# Side-chain swaps in a minibinder against a KNR4 protein

The target is the cell wall assembly/cell proliferation coordinating protein KNR4 from Pseudanabaena, or possibly one domain of it.

Target sequence: MKSKKMIMNSLKKIEYILEKILKLDRDPRRQSELIAGLPKQEIIDTFANHKLLPPDLLIQIYEKYNGILWLNPFFSFLSLESAFELYNAYRDIKKDCNDFAWESTWFPIFDQNADIQICINLENLSLITVDLECDSTEVIANHYEDYLDALVEVFEMGSYILQPYDSIELDELVWDELREKYKI

Starting binder, 94 residues: MSDEEIEKEIKRFLRRLRVILAYIRRAVRRADDNDDDDDDDDEILDLFSRFADIMARLLAYMVLHGIDDPDVGDKIRRYRDEAFSLYFYWRRRR

This is the structural model for those sequences.
């Protein structure tokens, strides 16, 4: 079974990116904020209360961090409580609006604001953007590991644009090349 | 503009309002847990301002197109009442 070693690598990739961001970002109002992890059984029980099974990836991340605010380049990793508030909002919307493109296996894990969220598909671990302003959805990675690998490479290359007091932005030309390389 | 296109746009306004409510609930709950969190006031006020703006645009859109759908009206009242309840709860602690 490969999933445990792969999950440890994923958390290490997130921590690598976070370490790079913390060394570069000096804005005290925009500092990444780490929220203490949850007991494993609490994570499992919370998902079970919503009739969902958490993938090993989410258990490992939530055990260490129950949210990471401002995990650049534009998104926060949602606490479990916040993720389920948003999941329940999506469910309410789907009940009233059958043509809303969201699916119940799409668990929101990143957000920037109330208009754009990134979900992970709990069945196949793909990443999907839900854009409420444009009323669109887009698969942005067939597997989350490919997206993380591209982000790690951005920070390894130093290929980002540092804003004076804001977050780190991706160099669009480099990002387009990395998306093609990692097929995202 | 077709009736189908108008209905779709109203649903888009309602979806955005519902999600903003989820963000307001989260922000108010977080402020409640941290008794000294003047830092969160700007975020919470921004969320309420965005809610109010989208609600005003929805209502104007409905007036423009002569829409008087009781199901839409019911959702608007529910969302507005919840936003007011959250606002006054948050204000009392401030």
């Amino acid at each position: 079974m490969k999933s445990k070693k792969m999950i440890m690598n994923s958390l290490k990739k997130i921590e690598y990116i976070l370490e790079k961001i913390l060394k570069l970002d000096r804005d005290p109002r925009r500092q990444s904020e780490l929220i203490a992890g949850l007991p494993k059984q609490e994570i499992i029980d919370t998902f079970a209360n919503h009739k969902l099974l958490p993938p090993d990836l989410l258990i490992q991340i939530y055990e260490k961090y129950n949210g990471i605010l401002w995990l650049n380049p534009f998104f926060s990793f949602l606490s479990l409580e916040s993720a389920f508030e948003l999941y329940n909002a999506y469910r309410d919307i789907k009940k009233d609006c059958n043509d809303f493109a969201w699916e119940s296996t799409w668990f929101p894990i990143f957000d920037q604001n109330a208009d754009i969220q990134i979900c992970i598909n709990l069945e196949n671990l793909s990443l999907i953007t839900v854009d409420l302003e444009c009323d669109s959805t887009e698969v942005i990675a067939n597997h989350y590991e490919d997206y993380l690998d591209a982000l790690v490479e951005v920070f390894e290359m130093g290929s980002y644009i540092l804003q004076p007091y804001d977050s780190i932005e991706l160099d669009e030309l480099v990002w387009d090349e990395l998306r093609e390389k990692y097929k995202i | 503009m077709s009736d189908e296109e108008i209905e779709k746009e109203i649903k888009r306004f309602l979806r955005r309002l519902r999600v903003i409510l989820a963000y307001i609930r989260r922000a108010v709950r977080r402020a409640d847990d941290n008794d000294d969190d003047d830092d969160d006031d700007d975020e919470i006020l921004d969320l309420f301002s965005r809610f109010a703006d989208i609600m005003a645009r929805l209502l104007a859109y409905m007036v423009l197109h002569g829409i008087d759908d009781p199901d839409v009206g019911d959702k608007i009242r529910r969302y507005r009442d919840e936003a007011f309840s959250l606002y006054f709860y948050w204000r009392r602690r401030r």

The site combines a helical stretch of the target, from E81 to D96, with neighboring strands and loops. Its hydrophobic residues, including L86, Y90, I93, F100 and L132, lie among acidic ones such as E85, D92, D111, D115 and D135. The binder faces this surface mainly with its arginine-rich first helix.

Each mutant is built on and compared with the template, the best design so far. All structures and outcomes here are computed predictions, and none has been tested in the laboratory.

## 1. R18F and A22S

Both swaps lie in the binder's first helix. R18 rests against target A89 and I93 and forms a salt bridge with D92, while A22 only grazes target E85 and A89.

The mutant comes out far behind in the prediction. It has no reliable placement on the target, so its contacts cannot be read. Phenylalanine cannot replace the salt bridge, and serine favors a helix less than alanine does. Either change could be responsible.

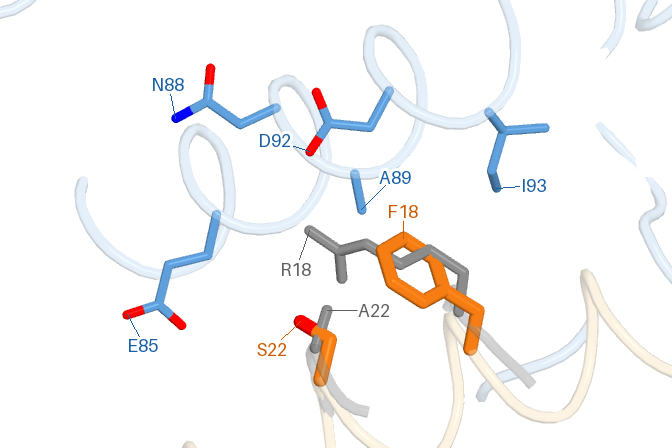
R18F and A22S near target E85, A89, D92 and I93, with old side chains in gray, new ones in orange and target residues in blue. In every panel, a dashed line is a polar contact in that particular model; the description keeps to bonds found in a majority of the models.

## 2. R16E and R18Y

Binder R16, also in the first helix, pairs with target D115 and lies against L132 and E133. It becomes glutamate, while R18, the partner of target D92, becomes tyrosine.

The calculation strongly disfavors this pair and finds no dependable binding mode. Two salt bridges are given up at once, and glutamate brings a negative charge toward acidic neighbors. Lost charge complementarity is a likely cause, though the swaps cannot be judged separately.

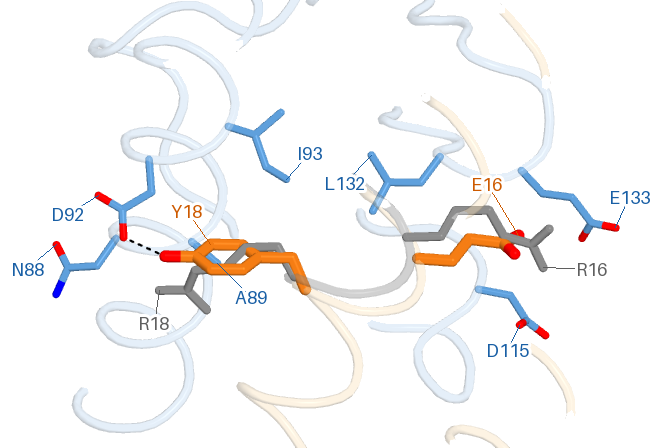
R16E and R18Y with target residues including D92, I93, D115 and E133.

## 3. R12E and R18M

Earlier in the same helix, binder R12 hydrogen-bonds to the backbone of target E133 and touches D135. Its charge is reversed, and methionine replaces R18 beside target A89, D92 and I93.

This mutant ranks far lower, with an uncertain position on the target. Methionine keeps a long, flexible chain but offers D92 no charge, and the new glutamate may be repelled by target E133 and D135. Both effects could contribute.

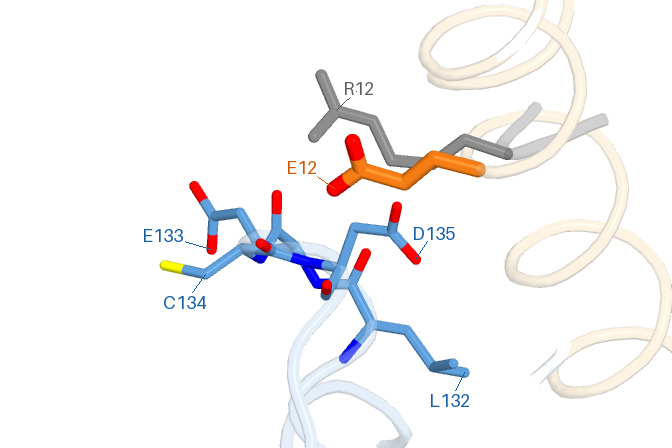
R12E beside target L132, E133, C134 and D135.

## 4. V19P and A22S

Binder V19 sits midway along the first helix, against the hydrophobic target residues L86, Y90 and L132. It becomes proline, and the lightly engaged A22 becomes serine.

The swaps are predicted to destabilize the complex severely, and no trustworthy arrangement emerges. Proline lacks the backbone NH that a helix needs for hydrogen bonding, so it may both distort the helix and spoil valine's fit. Serine's share is unknown.

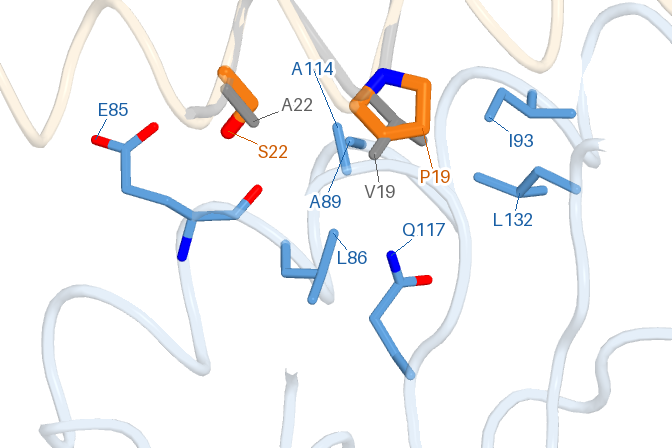
V19P and A22S, overlaid on the template's pose, near target E85, L86, A89 and L132.

## 5. R50W

R50, in the binder's second helix, forms a salt bridge with target D115. Here it becomes tryptophan.

The mutant comes out ahead in the prediction. W50 lies against target N113, A114 and D115, while elsewhere binder K75 loses its salt bridge with target D96. The broad indole ring probably gains more by covering this stretch than the arginine gained from its charge, especially since D115 also has binder R16 as a partner. R50W joins the template.

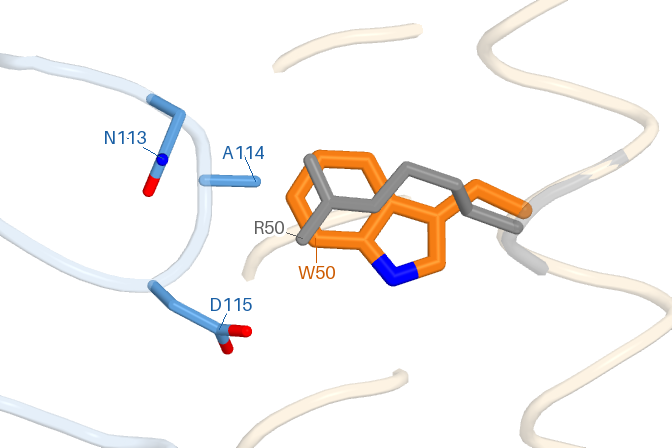
R50W next to target N113, A114 and D115.

## 6. R18Q

Binder R18 is now swapped alone. In the template it lies along target A89, D92 and I93 and keeps its salt bridge with D92.

Glutamine is heavily disfavored by the calculation, which cannot place the binder with confidence. It can form hydrogen bonds, but it is shorter than arginine and neutral. This position seems to need reach together with positive charge, which would also fit the mutants carrying phenylalanine, tyrosine and methionine here.

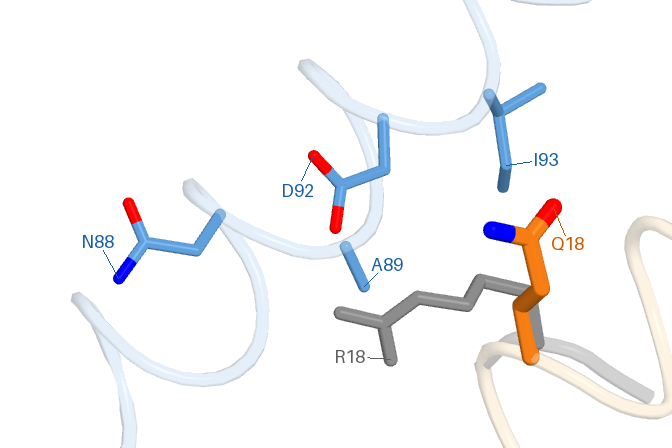
R18Q near target N88, A89, D92 and I93.

## 7. R16N and Y23K

Asparagine replaces binder R16, the partner of target D115. Lysine replaces Y23, a first-helix residue that hydrogen-bonds to target D111 and the backbone of N113 and also contacts A114.

Together they rank much lower, leaving the complex poorly defined. Asparagine is short and uncharged, and lysine, although it could attract D111, lacks tyrosine's flat ring and hydroxyl. Either loss might explain the result.

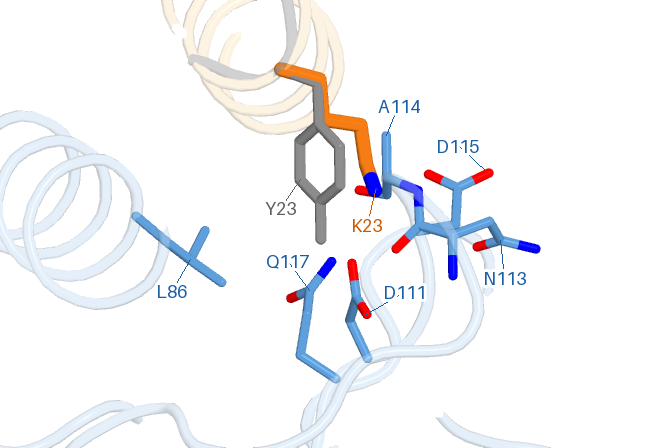
Y23K, overlaid on the template's pose, with target D111, N113, A114 and Q117.

## 8. R15E

Binder R15 extends from the first helix across target I93 and F100 and forms a salt bridge with D135. The swap reverses its charge.

The prediction puts this mutant far behind and gives it no convincing docked position. Glutamate probably turns attraction to D135 into repulsion, and its shorter chain would cover less of the hydrophobic surface.

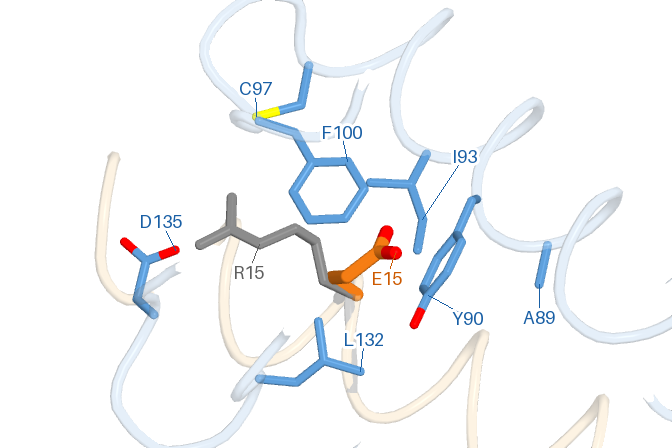
R15E, overlaid on the template's pose, near target I93, F100 and D135.

## 9. R15V

The same binder arginine, which spans target I93, F100 and D135, now becomes a small hydrophobic residue.

Valine too is predicted to destabilize the complex greatly, with no reliable pose. Since it is neutral, repulsion cannot account for both results at this position. More likely, arginine does two jobs that neither replacement matches: its long chain covers hydrophobic residues while its tip reaches an aspartate.

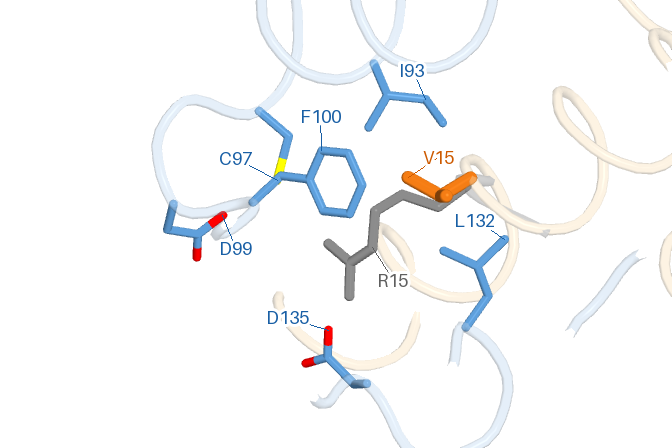
R15V, overlaid on the template's pose, with target I93, D99, F100 and D135.

## 10. Y79P

Y79 lies in the binder's third helix and makes only glancing contact with target D96. It becomes proline.

The mutant ranks far lower. P79 has no consistent contact with the target. Binder R18 moves its salt bridge from target D92 to D96 and leaves A89, binder K75 loses touch with D96, and binder I20 settles against target A114. These scattered changes suggest that the binder shifts, perhaps because the ring supported its fold and proline also strains the helix.

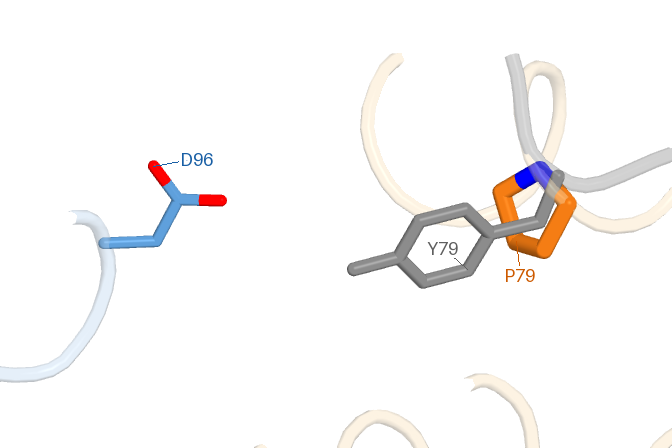
Y79P and target D96.

## 11. Y79E

Binder Y79, at the fringe of the interface by target D96, is replaced this time with glutamate.

The calculation disfavors the swap, though less than it does proline. E79 makes no lasting target contact. Again binder R18 gains a salt bridge with target D96 and leaves A89, and binder K75 slips off D96. The shared pattern suggests that tyrosine helps position its neighbors. Glutamate may also repel D96, but is gentler on a helix than proline.

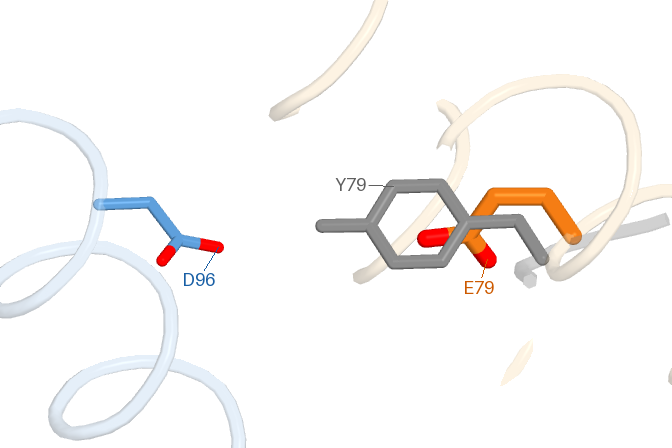
Y79E and target D96.

## 12. I20H

Binder I20, in the first helix, just brushes target A114. Histidine takes its place.

This swap is predicted to stabilize the complex. H20 sits against A114 and hydrogen-bonds to target D115. Binder V19 and W50 give up contact with A114, and V19 makes contact with target Y90. Histidine probably suits this spot because its ring can cover the alanine while a nitrogen engages the aspartate, which isoleucine cannot do. The template now carries I20H and R50W.

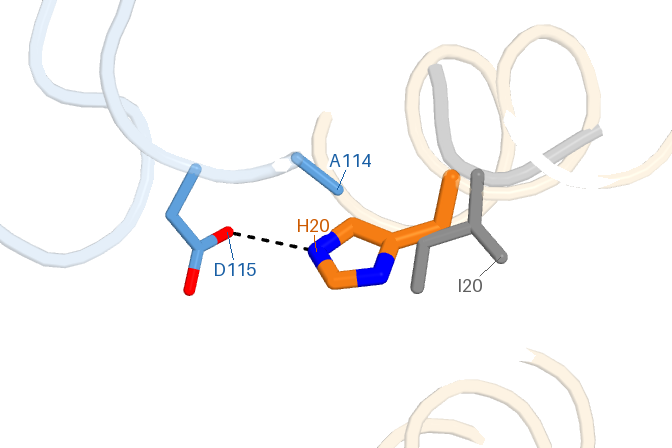
I20H beside target A114 and D115.

## 13. A22V and N34R

Binder A22, in faint contact with target E85 and A89, becomes valine. N34, in a binder loop with no regular target contact, becomes arginine.

The pair is favored by the calculation. V22 presses against target E85, and R34 forms a salt bridge with target E33. Binder Y23 adds contact with target Q117, while binder R26 and K75 lose packing against target S82 and D96, respectively. Fuller packing and a new charge pair are both plausible gains, but neither is tested alone. Both swaps enter the template.

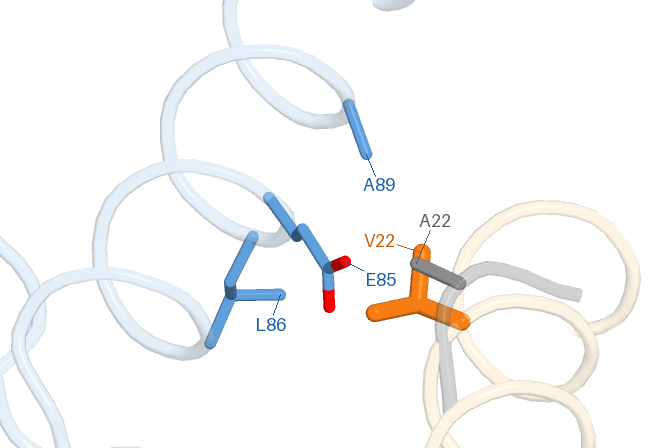
A22V near target E85, L86 and A89.

## 14. D39E and H65Y

D39 and H65 belong to the binder's second helix, and neither has a persistent contact with the target.

The mutant ranks about level with the template, which is kept. E39 and Y65 also stay clear of the target, so the extra length and altered ring probably have little to act on.

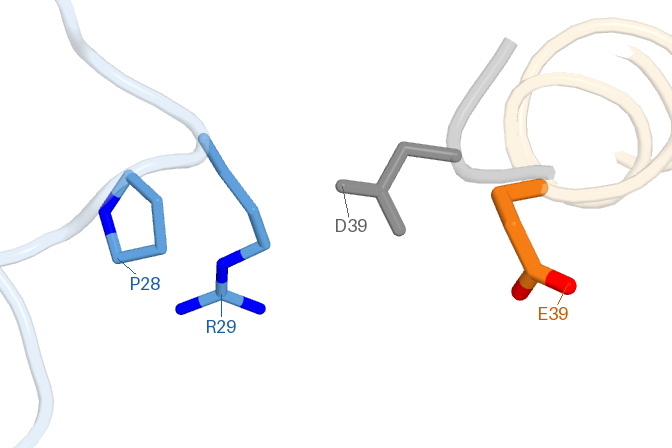
D39E with target P28 and R29.

## 15. R16H and V19A

Histidine replaces binder R16, which pairs with target D115 and touches L132 and E133. Alanine replaces V19 against target L86, Y90 and L132.

This mutant falls far behind in the prediction, without a credible pose. Histidine is shorter than arginine and mostly neutral, while alanine would leave the hydrophobic patch underfilled. Every mutant altering either position fares badly, but each has a second swap, so their individual importance remains an inference.

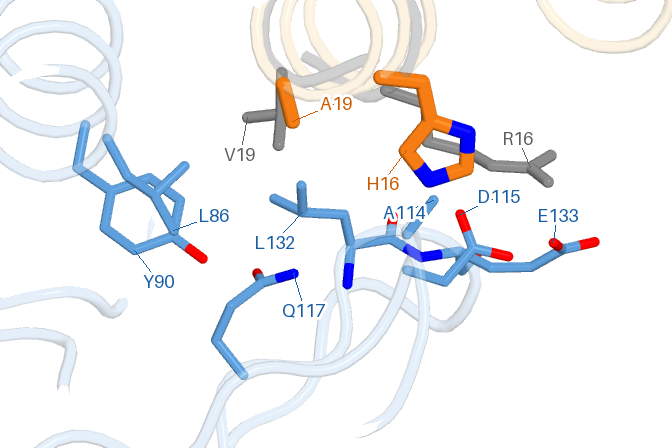
R16H and V19A, overlaid on the template's pose, with target L86, Y90, D115 and L132.

## The resulting design

The best design carries I20H, A22V, N34R and R50W. It ranks far higher than the starting binder, and its interface is predicted with confidence.

Final sequence: MSDEEIEKEIKRFLRRLRVHLVYIRRAVRRADDRDDDDDDDDEILDLFSWFADIMARLLAYMVLHGIDDPDVGDKIRRYRDEAFSLYFYWRRRR

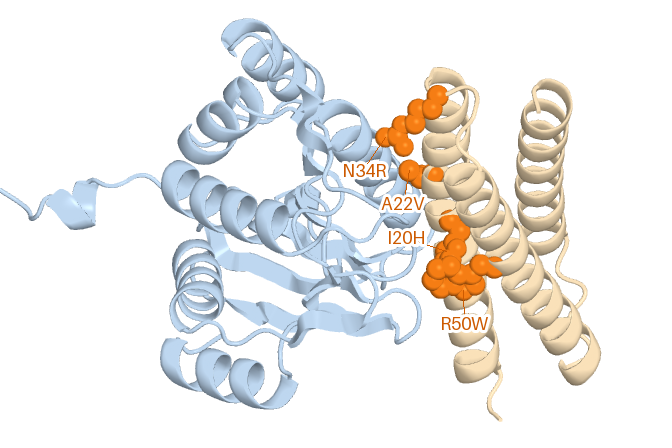
The final complex, with the target in pale blue, the binder in pale orange and side chains that differ from the start as orange spheres.

## What this target wants from a binder

The predictions favor a helix that lays long, positive side chains across the target's hydrophobic residues to reach its acidic ones. The clearest cases are binder R15, which in the final model covers target I93 and F100 and pairs with D99 and D135, and binder R18, which covers A89 and I93 and pairs with D92. Binder R12, R16, V19 and Y23 also look worth keeping, though they are changed only in pairs. The arginines face acidic residues, V19 supplies compact hydrophobic bulk against target L86, Y90 and L132, and Y23 offers a ring and a hydrogen bond to target D111.

Along target N113 to D115, the calculation favors rings, with tryptophan at binder position 50 and a hydrogen-bonding histidine at 20. Valine at 22 and arginine at 34, facing target E85 and E33, are favored as a pair.

The predictions argue against acidic or shorter neutral replacements for the central arginines, against proline within the helices, and against exchanging binder Y79 for proline or glutamate, despite its slight contact with the target.